# Fitting a minibinder to an acidic face of a TfoX domain

The surface this binder covers is a patch of helices and neighbouring loops, rich in aspartate and glutamate, with a few nonpolar side chains among them. It belongs to a TfoX N-terminal domain-containing protein from Rhodobacterales.

Target sequence: MATDPGFLEFAHDLFAPLGPITTKRLFGGTGLYVGDAMFAAIINDIIYMKADGALIDAYQGEGSEPFSYGSKTGTRVIPGLTSLPEAALDDPEEALTWARKSLICAEETAARKRAKAR

Starting minibinder, 86 residues: SDLEKLFTEEELEEQRELLKELVAEVRRGAKTEEEAIALQRIALRKIREFAERQYKSKERRRAARILLFRVFYREVYEIKQAIRAR

This is the structural model for those sequences.
């Protein structure tokens, strides 16, 4: 299922101040990257932000919910992809504040992957 | 999913009328892409406020925002394409 081009463009415009954003097709969605760091993904027209540790709790405190999908064995939840708070959709400064935190998280993940590949 | 099932026909008509008004506001007001982006953000806030005022349950608020989002982003994208073609 392809991401709606208007929604993708909205997300691009929202996060543009982070730096040059590139996209990659994911199974079921689109990943958003700065460099090799995937800081967000669009799945079913919802923006999901990369998070780990305390950042997951911070997002949850603002109403964010993790990406989940159904399977025959039950619901699978991906805590490290959690929705952008709804209030941030119409507040670009708030959206960028969250995105910078998620980018740090994504950059740390990318750095660990590079170090292990050596 | 059948998000429309959460609403009466009257409620769905109110959503459609809001959408028409918001799209018309962007179409009238946006001479540049930057203006279209700014007006889109204003319209998204109006959608959120509409849902919060009109519906009490979290489920219905979310459903209304999704239904309105689905059409609104496409309409604004087409407005921006028309600006680019000028």
């Amino acid at each position: 299922m392809a991401t709606d081009p208007g929604f993708l463009e909205f997300a691009h415009d929202l996060f543009a101040p982070l730096g040059p954003i590139t996209t990659k097709r994911l199974f079921g969605g689109t990943g958003l990257y700065v460099g090799d760091a995937m800081f967000a993904a669009i799945i079913n027209d919802i923006i999901y932000m990369k998070a780990d540790g305390a950042l997951i709790d911070a997002y949850q405190g603002e109403g964010s919910e993790p990406f989940s999908y159904g399977s025959k064995t039950g619901t699978r939840v991906i805590p490290g992809l959690t929705s952008l708070p709804e209030a941030a959709l119409d507040d670009p400064e708030e959206a960028l504040t969250w995105a910078r935190k998620s980018l740090i998280c994504a950059e740390e993940t990318a750095a660990r992957k590079r170090a292990k590949a050596r | 999913s059948d998000l429309e099932k959460l609403f009466t026909e009257e409620e769905l008509e109110e959503q459609r009328e809001l959408l028409k008004e918001l799209v018309a506001e962007v179409r009238r007001g946006a001479k540049t892409e930057e203006e279209a982006i700014a007006l889109q953000r204003i319209a998204l806030r109006k959608i959120r406020e509409f849902a919060e005022r009109q519906y009490k349950s979290k489920e219905r608020r979310r459903a209304a925002r999704i239904l309105l989002f689905r059409v609104f982003y496409r309409e604004v994208y087409e407005i921006k394409q028309a600006i680019r073609a000028r």

The binder's helix 2 lies against target Phe10, Asp13, Asp90 and Pro92, while helix 3 meets the target stretch from Asp4 to Glu9 and reaches Glu86. All structures and outcomes here are computed predictions, plausible but untested by experiment.

Each mutant is made from the template, meaning the best design so far. Residues belong to the binder unless marked as the target's.

## Mutant 1

Problem: Is the I37M, R45L, R62L mutant predicted to bind more tightly than the starting template?

Solution: No; predicted binding is weaker. In the template, Ile37 and Arg45 rest against target Asp13 and Asp90, and Arg62 forms a salt bridge, a pairing of opposite charges, with target Glu86. The mutant cannot be placed reliably, but putting hydrocarbon beside acids is a plausible cost.

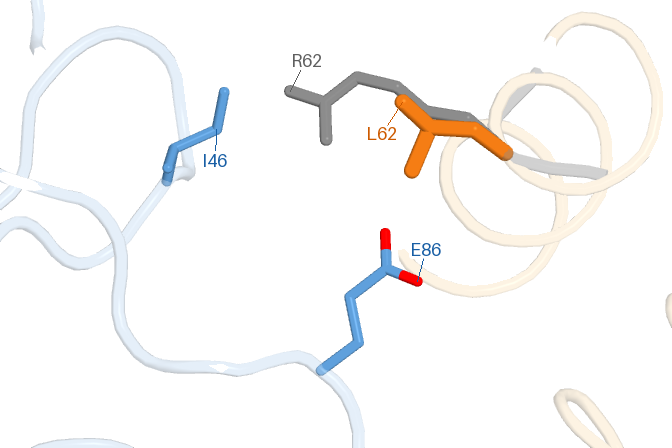
R62L overlaid on the template's pose, with the old side chain gray, the new one orange, and target Ile46 and Glu86 blue. Here and below, any dashes link polar atoms that lie close in one sampled model; the discussion ignores those that don't recur across predictions.

## Mutant 2

Problem: Do R48H, F69Y and R70H favour binding or disfavour it?

Solution: They strongly disfavour it in the model, which finds no dependable arrangement. Template Arg48 pairs with target Asp90, whereas Phe69 and Arg70 have no steady partners. Histidine, shorter and mostly neutral, probably cannot maintain that pairing.

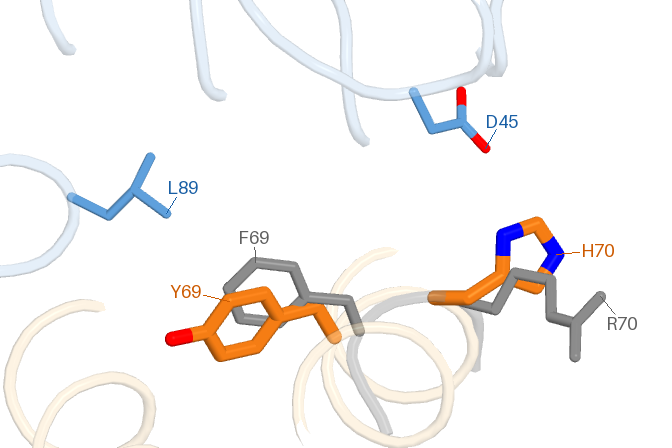
F69Y and R70H overlaid on the template's pose, near target Asp45 and Leu89.

## Mutant 3

Problem: Do A36L and R53K make this a better binder?

Solution: No, it is predicted to be no different. Neither helix 2 position holds the target before or after. Elsewhere, Arg70 gains a salt bridge to target Asp45, perhaps offsetting contacts lost by Ile37 and Arg62.

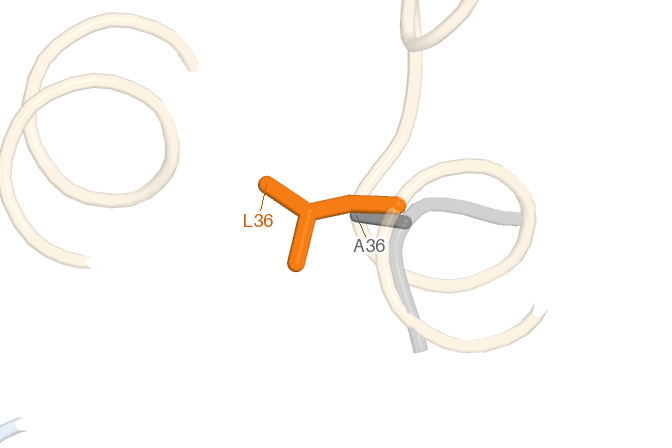
A36L, with no target residue close enough to draw.

## Mutant 4

Problem: Do Q40E and R62Q impair binding?

Solution: No; predicted binding is left intact. Position 40 draws back from target Phe10, and Gln62 only grazes target Glu86. The salt bridge from Arg62 therefore seems dispensable.

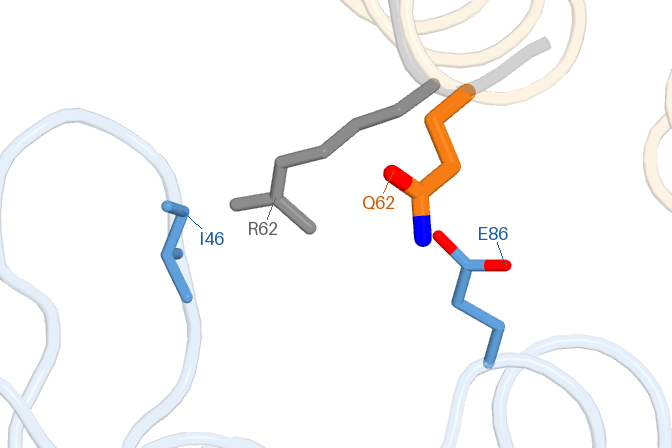
R62Q near target Ile46 and Glu86.

## Mutant 5

Problem: Does the R45K, R74N, K80M mutant bind more tightly in the model?

Solution: No; modelled binding is weaker, and its placement is uncertain. Lys45 preserves the charge that sits by target Asp90. The other substitutions remove the charges that link Arg74 to target Asp4 and Lys80 to target Glu9 and Asp13, which may loosen helix 3.

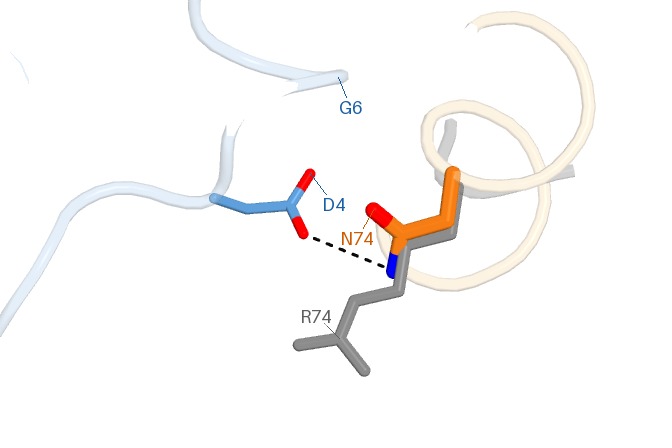
R74N near target Asp4 and Gly6.

## Mutant 6

Problem: Is binding favoured or disfavoured by Q40M, R45Y and Y77E?

Solution: It is predicted to be heavily disfavoured, with no trustworthy complex to inspect. In the template, Gln40 meets target Phe10, Arg45 meets target Asp90, and Tyr77 covers target Pro5, Gly6 and Glu9. Glu77 would replace a broad ring with a negative charge beside another, a likely source of repulsion.

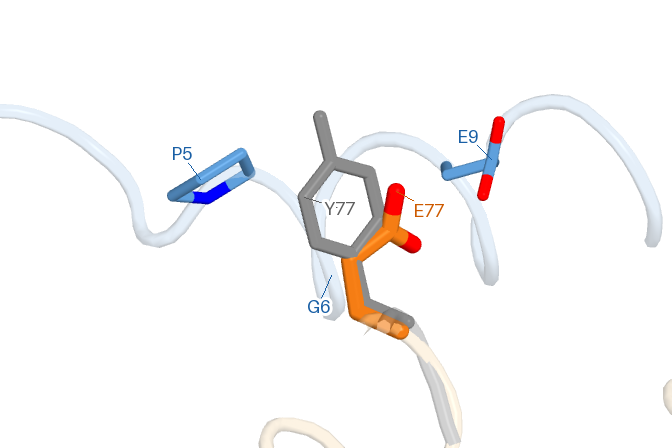
Y77E overlaid on the template's pose, near target Pro5, Gly6 and Glu9.

## Mutant 7

Problem: Do Q40R and K80R make a better binder?

Solution: Yes, a far better one by prediction, and it becomes the template. Arg40 lies on target Phe10, as glutamine does, and adds a salt bridge to target Asp13. Arginine's long stem and charged tip seem suited to a ring beside an acid. Arg80 retains lysine's bridges to target Glu9 and Asp13. Elsewhere, Arg41 settles against target Asp90 and Ile66 against target Ile46. Neither substitution can claim the gain alone.

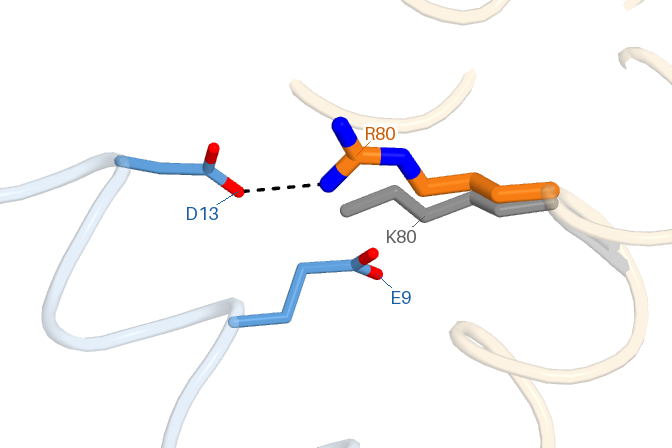
K80R near target Glu9 and Asp13.

## Mutant 8

Problem: Do L3Y, R45K and F69R impair binding?

Solution: No, they improve predicted binding, and all join the template. Position 69 exchanges nonpolar contact with target Leu89 for a salt bridge to target Glu86, a plausible source of the gain. Lys45 stays against target Asp90 without arginine's hydrogen bond to its backbone, and loop position 3 remains without a partner.

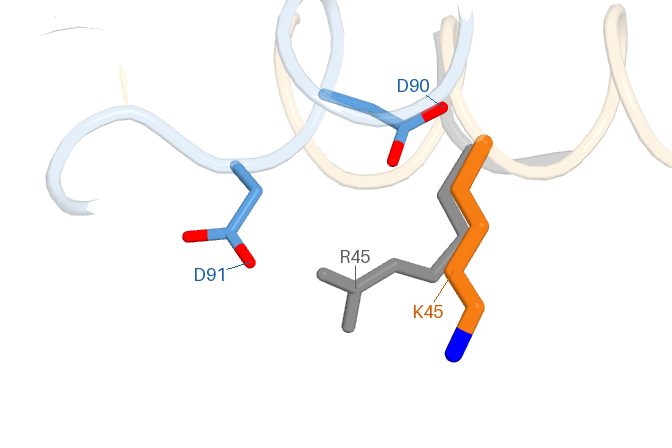
R45K near target Asp90 and Asp91.

## Mutant 9

Problem: Is the S1D, L19A, R65A mutant expected to bind more tightly than the template?

Solution: No, expected binding is essentially unchanged. Positions 1 and 19 lie outside the interface. Ala65 gives up a salt bridge to target Glu86, while Arg62 finds one with target Glu65, possibly compensating.

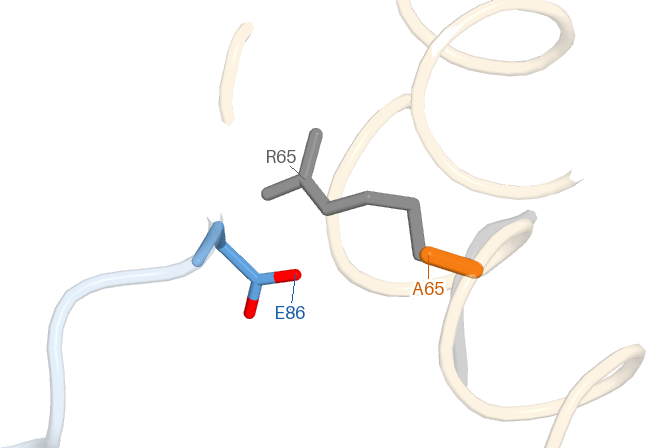
R65A near target Glu86.

## Mutant 10

Problem: Do R41M, L44Q and K58R favour binding or disfavour it?

Solution: Neither, the model suggests. Met41 still touches target Asp90 and Pro92 but loses a backbone hydrogen bond. Gln44 stays on target Phe10, and its amide adds hydrogen bonds to target Asp90 and the Leu89 backbone. Arg58 preserves the bridge to target Glu65. Gains and losses may cancel.

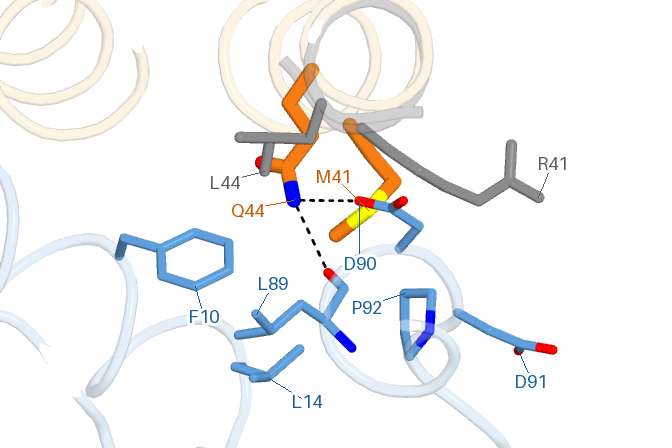
R41M and L44Q near target Phe10, Leu89, Asp90 and Pro92.

## Mutant 11

Problem: Is this a better binder with K5A and R74N?

Solution: No, it is computed to be much the same. Position 5 has no steady partner. Asn74 replaces the salt bridge to target Asp4 with hydrogen bonds to that residue and the target's Gly6 backbone. This hints that R74N alone does not explain mutant 5.

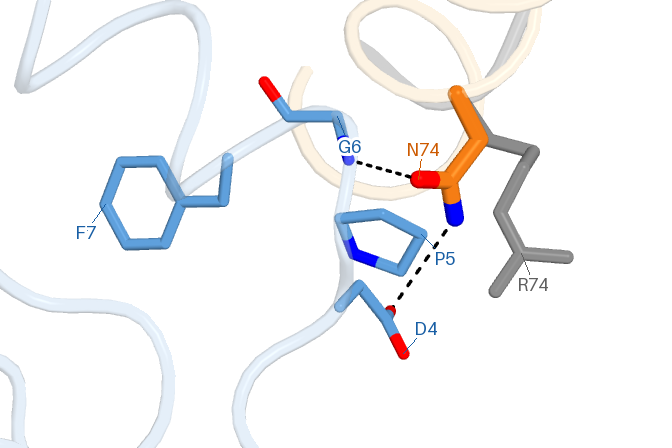
R74N near target Asp4, Pro5, Gly6 and Phe7.

## Mutant 12

Problem: Is binding impaired by R40Q, K45R and Y73L?

Solution: No; modelled binding holds. Gln40 loses the bridge to target Asp13, but Arg45 gains one to target Asp90. Leu73 keeps nonpolar contact with target Phe7 and Phe10, though not Gly6. Arg40 thus appears replaceable in this company.

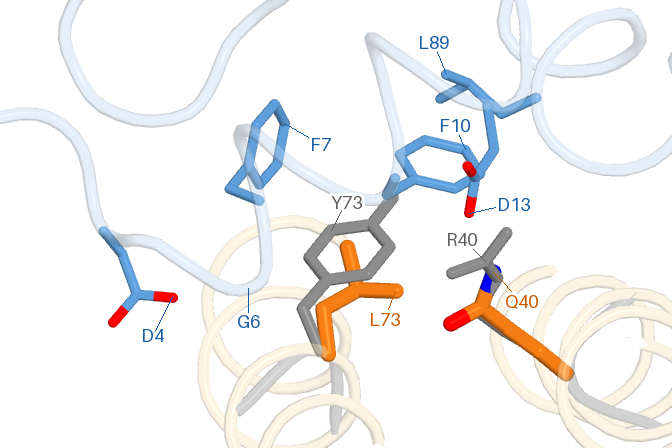
Y73L and R40Q near target Gly6, Phe7, Phe10 and Asp13.

## Mutant 13

Problem: Does the model have the I37R, Y77F, R80L mutant binding more tightly?

Solution: No; predicted binding is weaker. Phe77 covers the same residues as tyrosine, but Leu80 loses the bridges to target Glu9 and Asp13. Arg37 picks up those acids from helix 2, so it may matter which helix supplies the charge. Arg41 also loses its hydrogen bond to the target's Asp90 backbone.

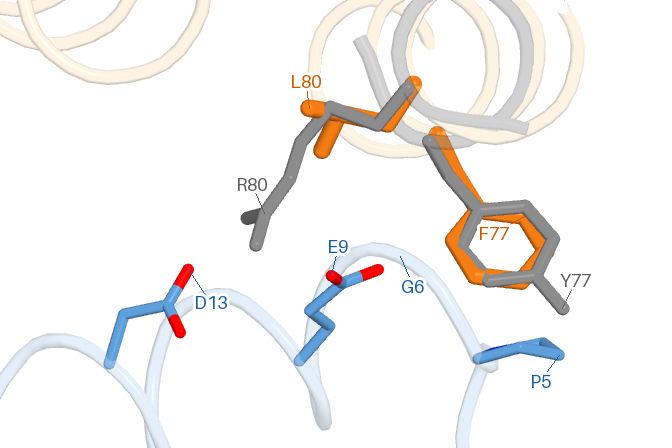
Y77F and R80L near target Pro5, Gly6, Glu9 and Asp13.

## Mutant 14

Problem: Do R40K, K45F and R48N favour or disfavour binding?

Solution: They greatly disfavour it in the prediction, and no convincing placement emerges. In the template, Arg40 pairs with target Asp13, while Lys45 touches target Asp90 and Arg48 bridges to it. Stripping positive charge from around that aspartate probably unmoors helix 2.

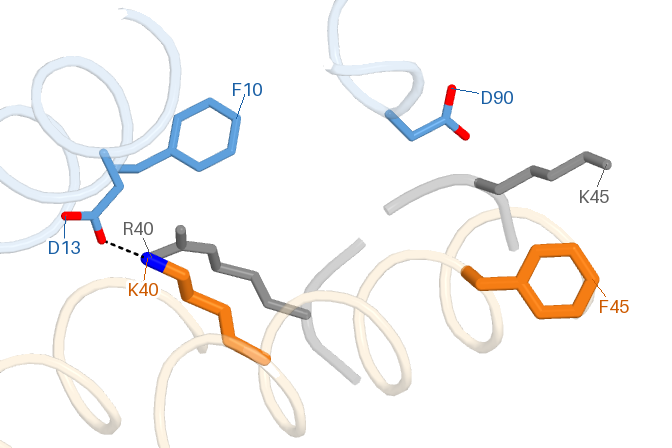
R40K and K45F near target Phe10, Asp13 and Asp90.

## Mutant 15

Problem: Do R41K, R65A and L68I make this a better binder?

Solution: Yes, they are predicted to, and this mutant becomes the template. Lys41 keeps target Pro92 but releases Asp90, Ala65 loses its bridge to target Glu86, and position 68 stays off the interface. Elsewhere, Arg62 gains a hydrogen bond to target Ser83, and Arg70 settles against target Asp45. These mixed changes do not clearly explain the improvement.

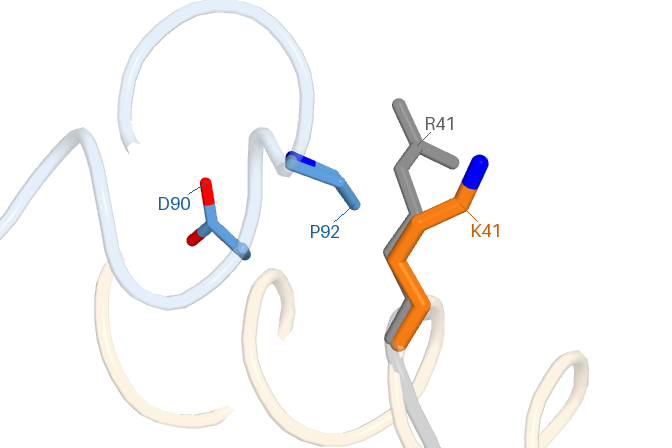
R41K near target Asp90 and Pro92.

## Mutant 16

Problem: Do L44Y, R69L and R70T impair binding?

Solution: Yes, predicted binding is severely impaired, leaving the complex poorly defined. Template Arg69 and Arg70 pair with target Glu86 and Asp45 respectively, which neutral replacements cannot do. Tyrosine may also be too bulky for Leu44's place against target Phe10.

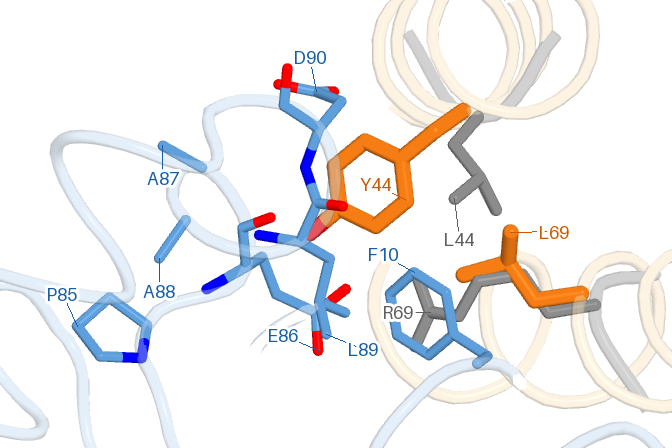
L44Y and R69L overlaid on the template's pose, near target Phe10, Glu86 and Leu89.

## Mutant 17

Problem: Is tighter binding predicted for the R69Q, Y77F, R80K mutant?

Solution: No; computed binding is far weaker. Gln69 loses the bridge to target Glu86 and scarcely reaches target Leu89, while Phe77 and Lys80 keep their predecessors' partners. Position 69 is the obvious suspect, although R80K also reverses part of mutant 7.

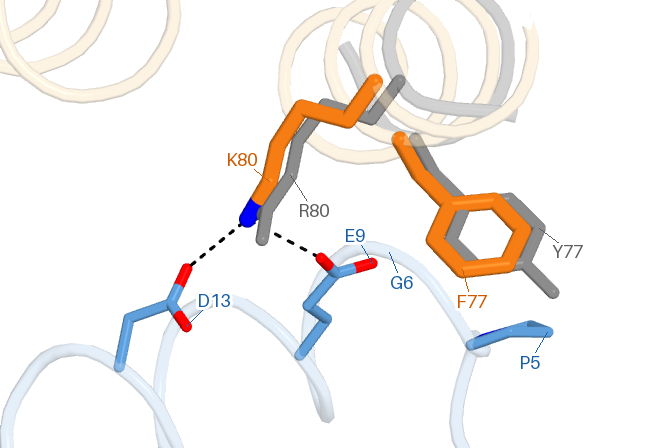
Y77F and R80K near target Pro5, Gly6, Glu9 and Asp13.

## Mutant 18

Problem: Do R48N, Y77L and R84E work for binding or against it?

Solution: Strongly against it, according to the model. Asn48 loses the bridge to target Asp90, and Glu84 loses that to target Glu9, whose charge it now shares. Leu77 retains tyrosine's partners, so the charge changes are the likelier cause, despite a new hydrogen bond from Tyr3 to the target's Asn44 backbone.

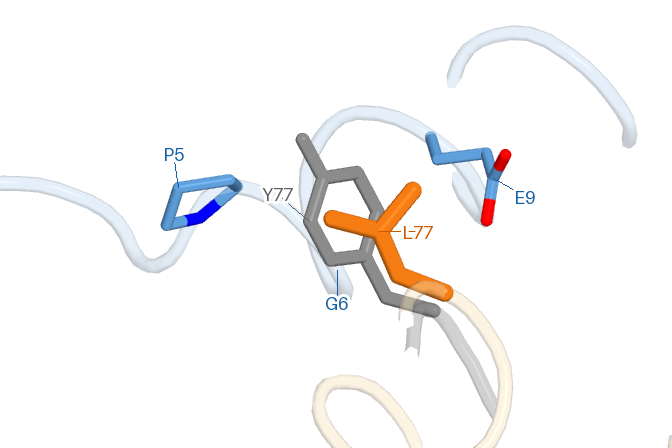
Y77L near target Pro5, Gly6 and Glu9.

## Mutant 19

Problem: Do R62W and A65S impair binding?

Solution: Yes, modelled binding is impaired. Trp62 trades the hydrogen bond to target Ser83 for contact with target Ile46 and Glu86, and Ser65 hydrogen-bonds to that glutamate. However, Ile66 leaves target Ile46 and Arg69 leaves target Leu89, suggesting that the large ring displaces its neighbours.

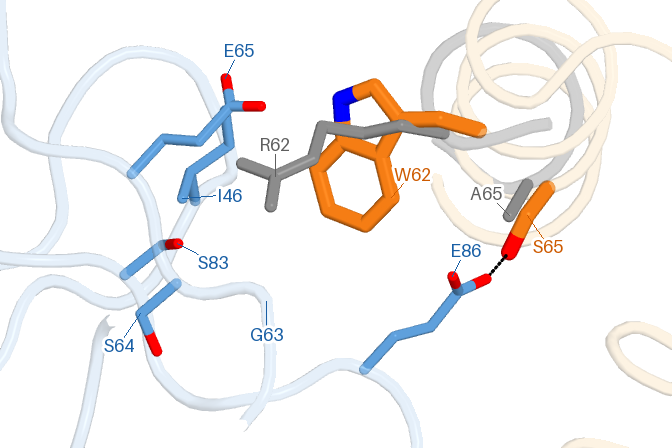
R62W and A65S near target Ile46, Ser83 and Glu86.

## What this target wants from a binder

The best design is mutant 15, predicted to bind far better than the start. It carries L3Y, Q40R, R41K, R45K, R65A, L68I, F69R and K80R.

Final sequence: SDYEKLFTEEELEEQRELLKELVAEVRRGAKTEEEAIALRKIALKKIREFAERQYKSKERRRAAAILIRRVFYREVYEIRQAIRAR

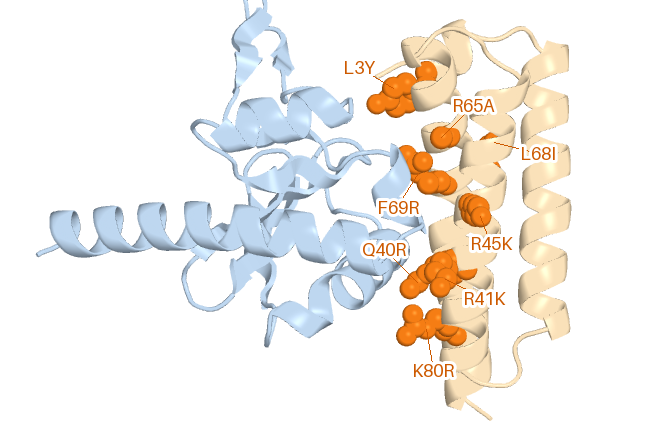
The final complex, with the target pale blue, the binder pale orange and side chains that differ from the start as orange spheres.

The predictions favour long, positive side chains that reach particular acids. On helix 2, Arg48 pairs with target Asp90 and Arg40 with target Asp13. On helix 3, Arg69 meets target Glu86, Arg70 target Asp45, Arg80 target Glu9 and Asp13, and Arg84 target Glu9. Among these charges, Leu44 and Tyr73 cover target Phe10, and Tyr77 covers target Pro5 and Gly6.

Some positions appear flexible: the model tolerates glutamine at 40 or 44, alanine at 65, leucine at 73 and asparagine at 74. It disfavours the mutants that remove arginine from 48, 69, 70, 80 or 84, put an acid beside target Glu9, or bring large rings to 44, 45 or 62. Every mutant replacing Tyr77 also fares worse. Because the substitutions come in groups, each of these preferences remains an inference.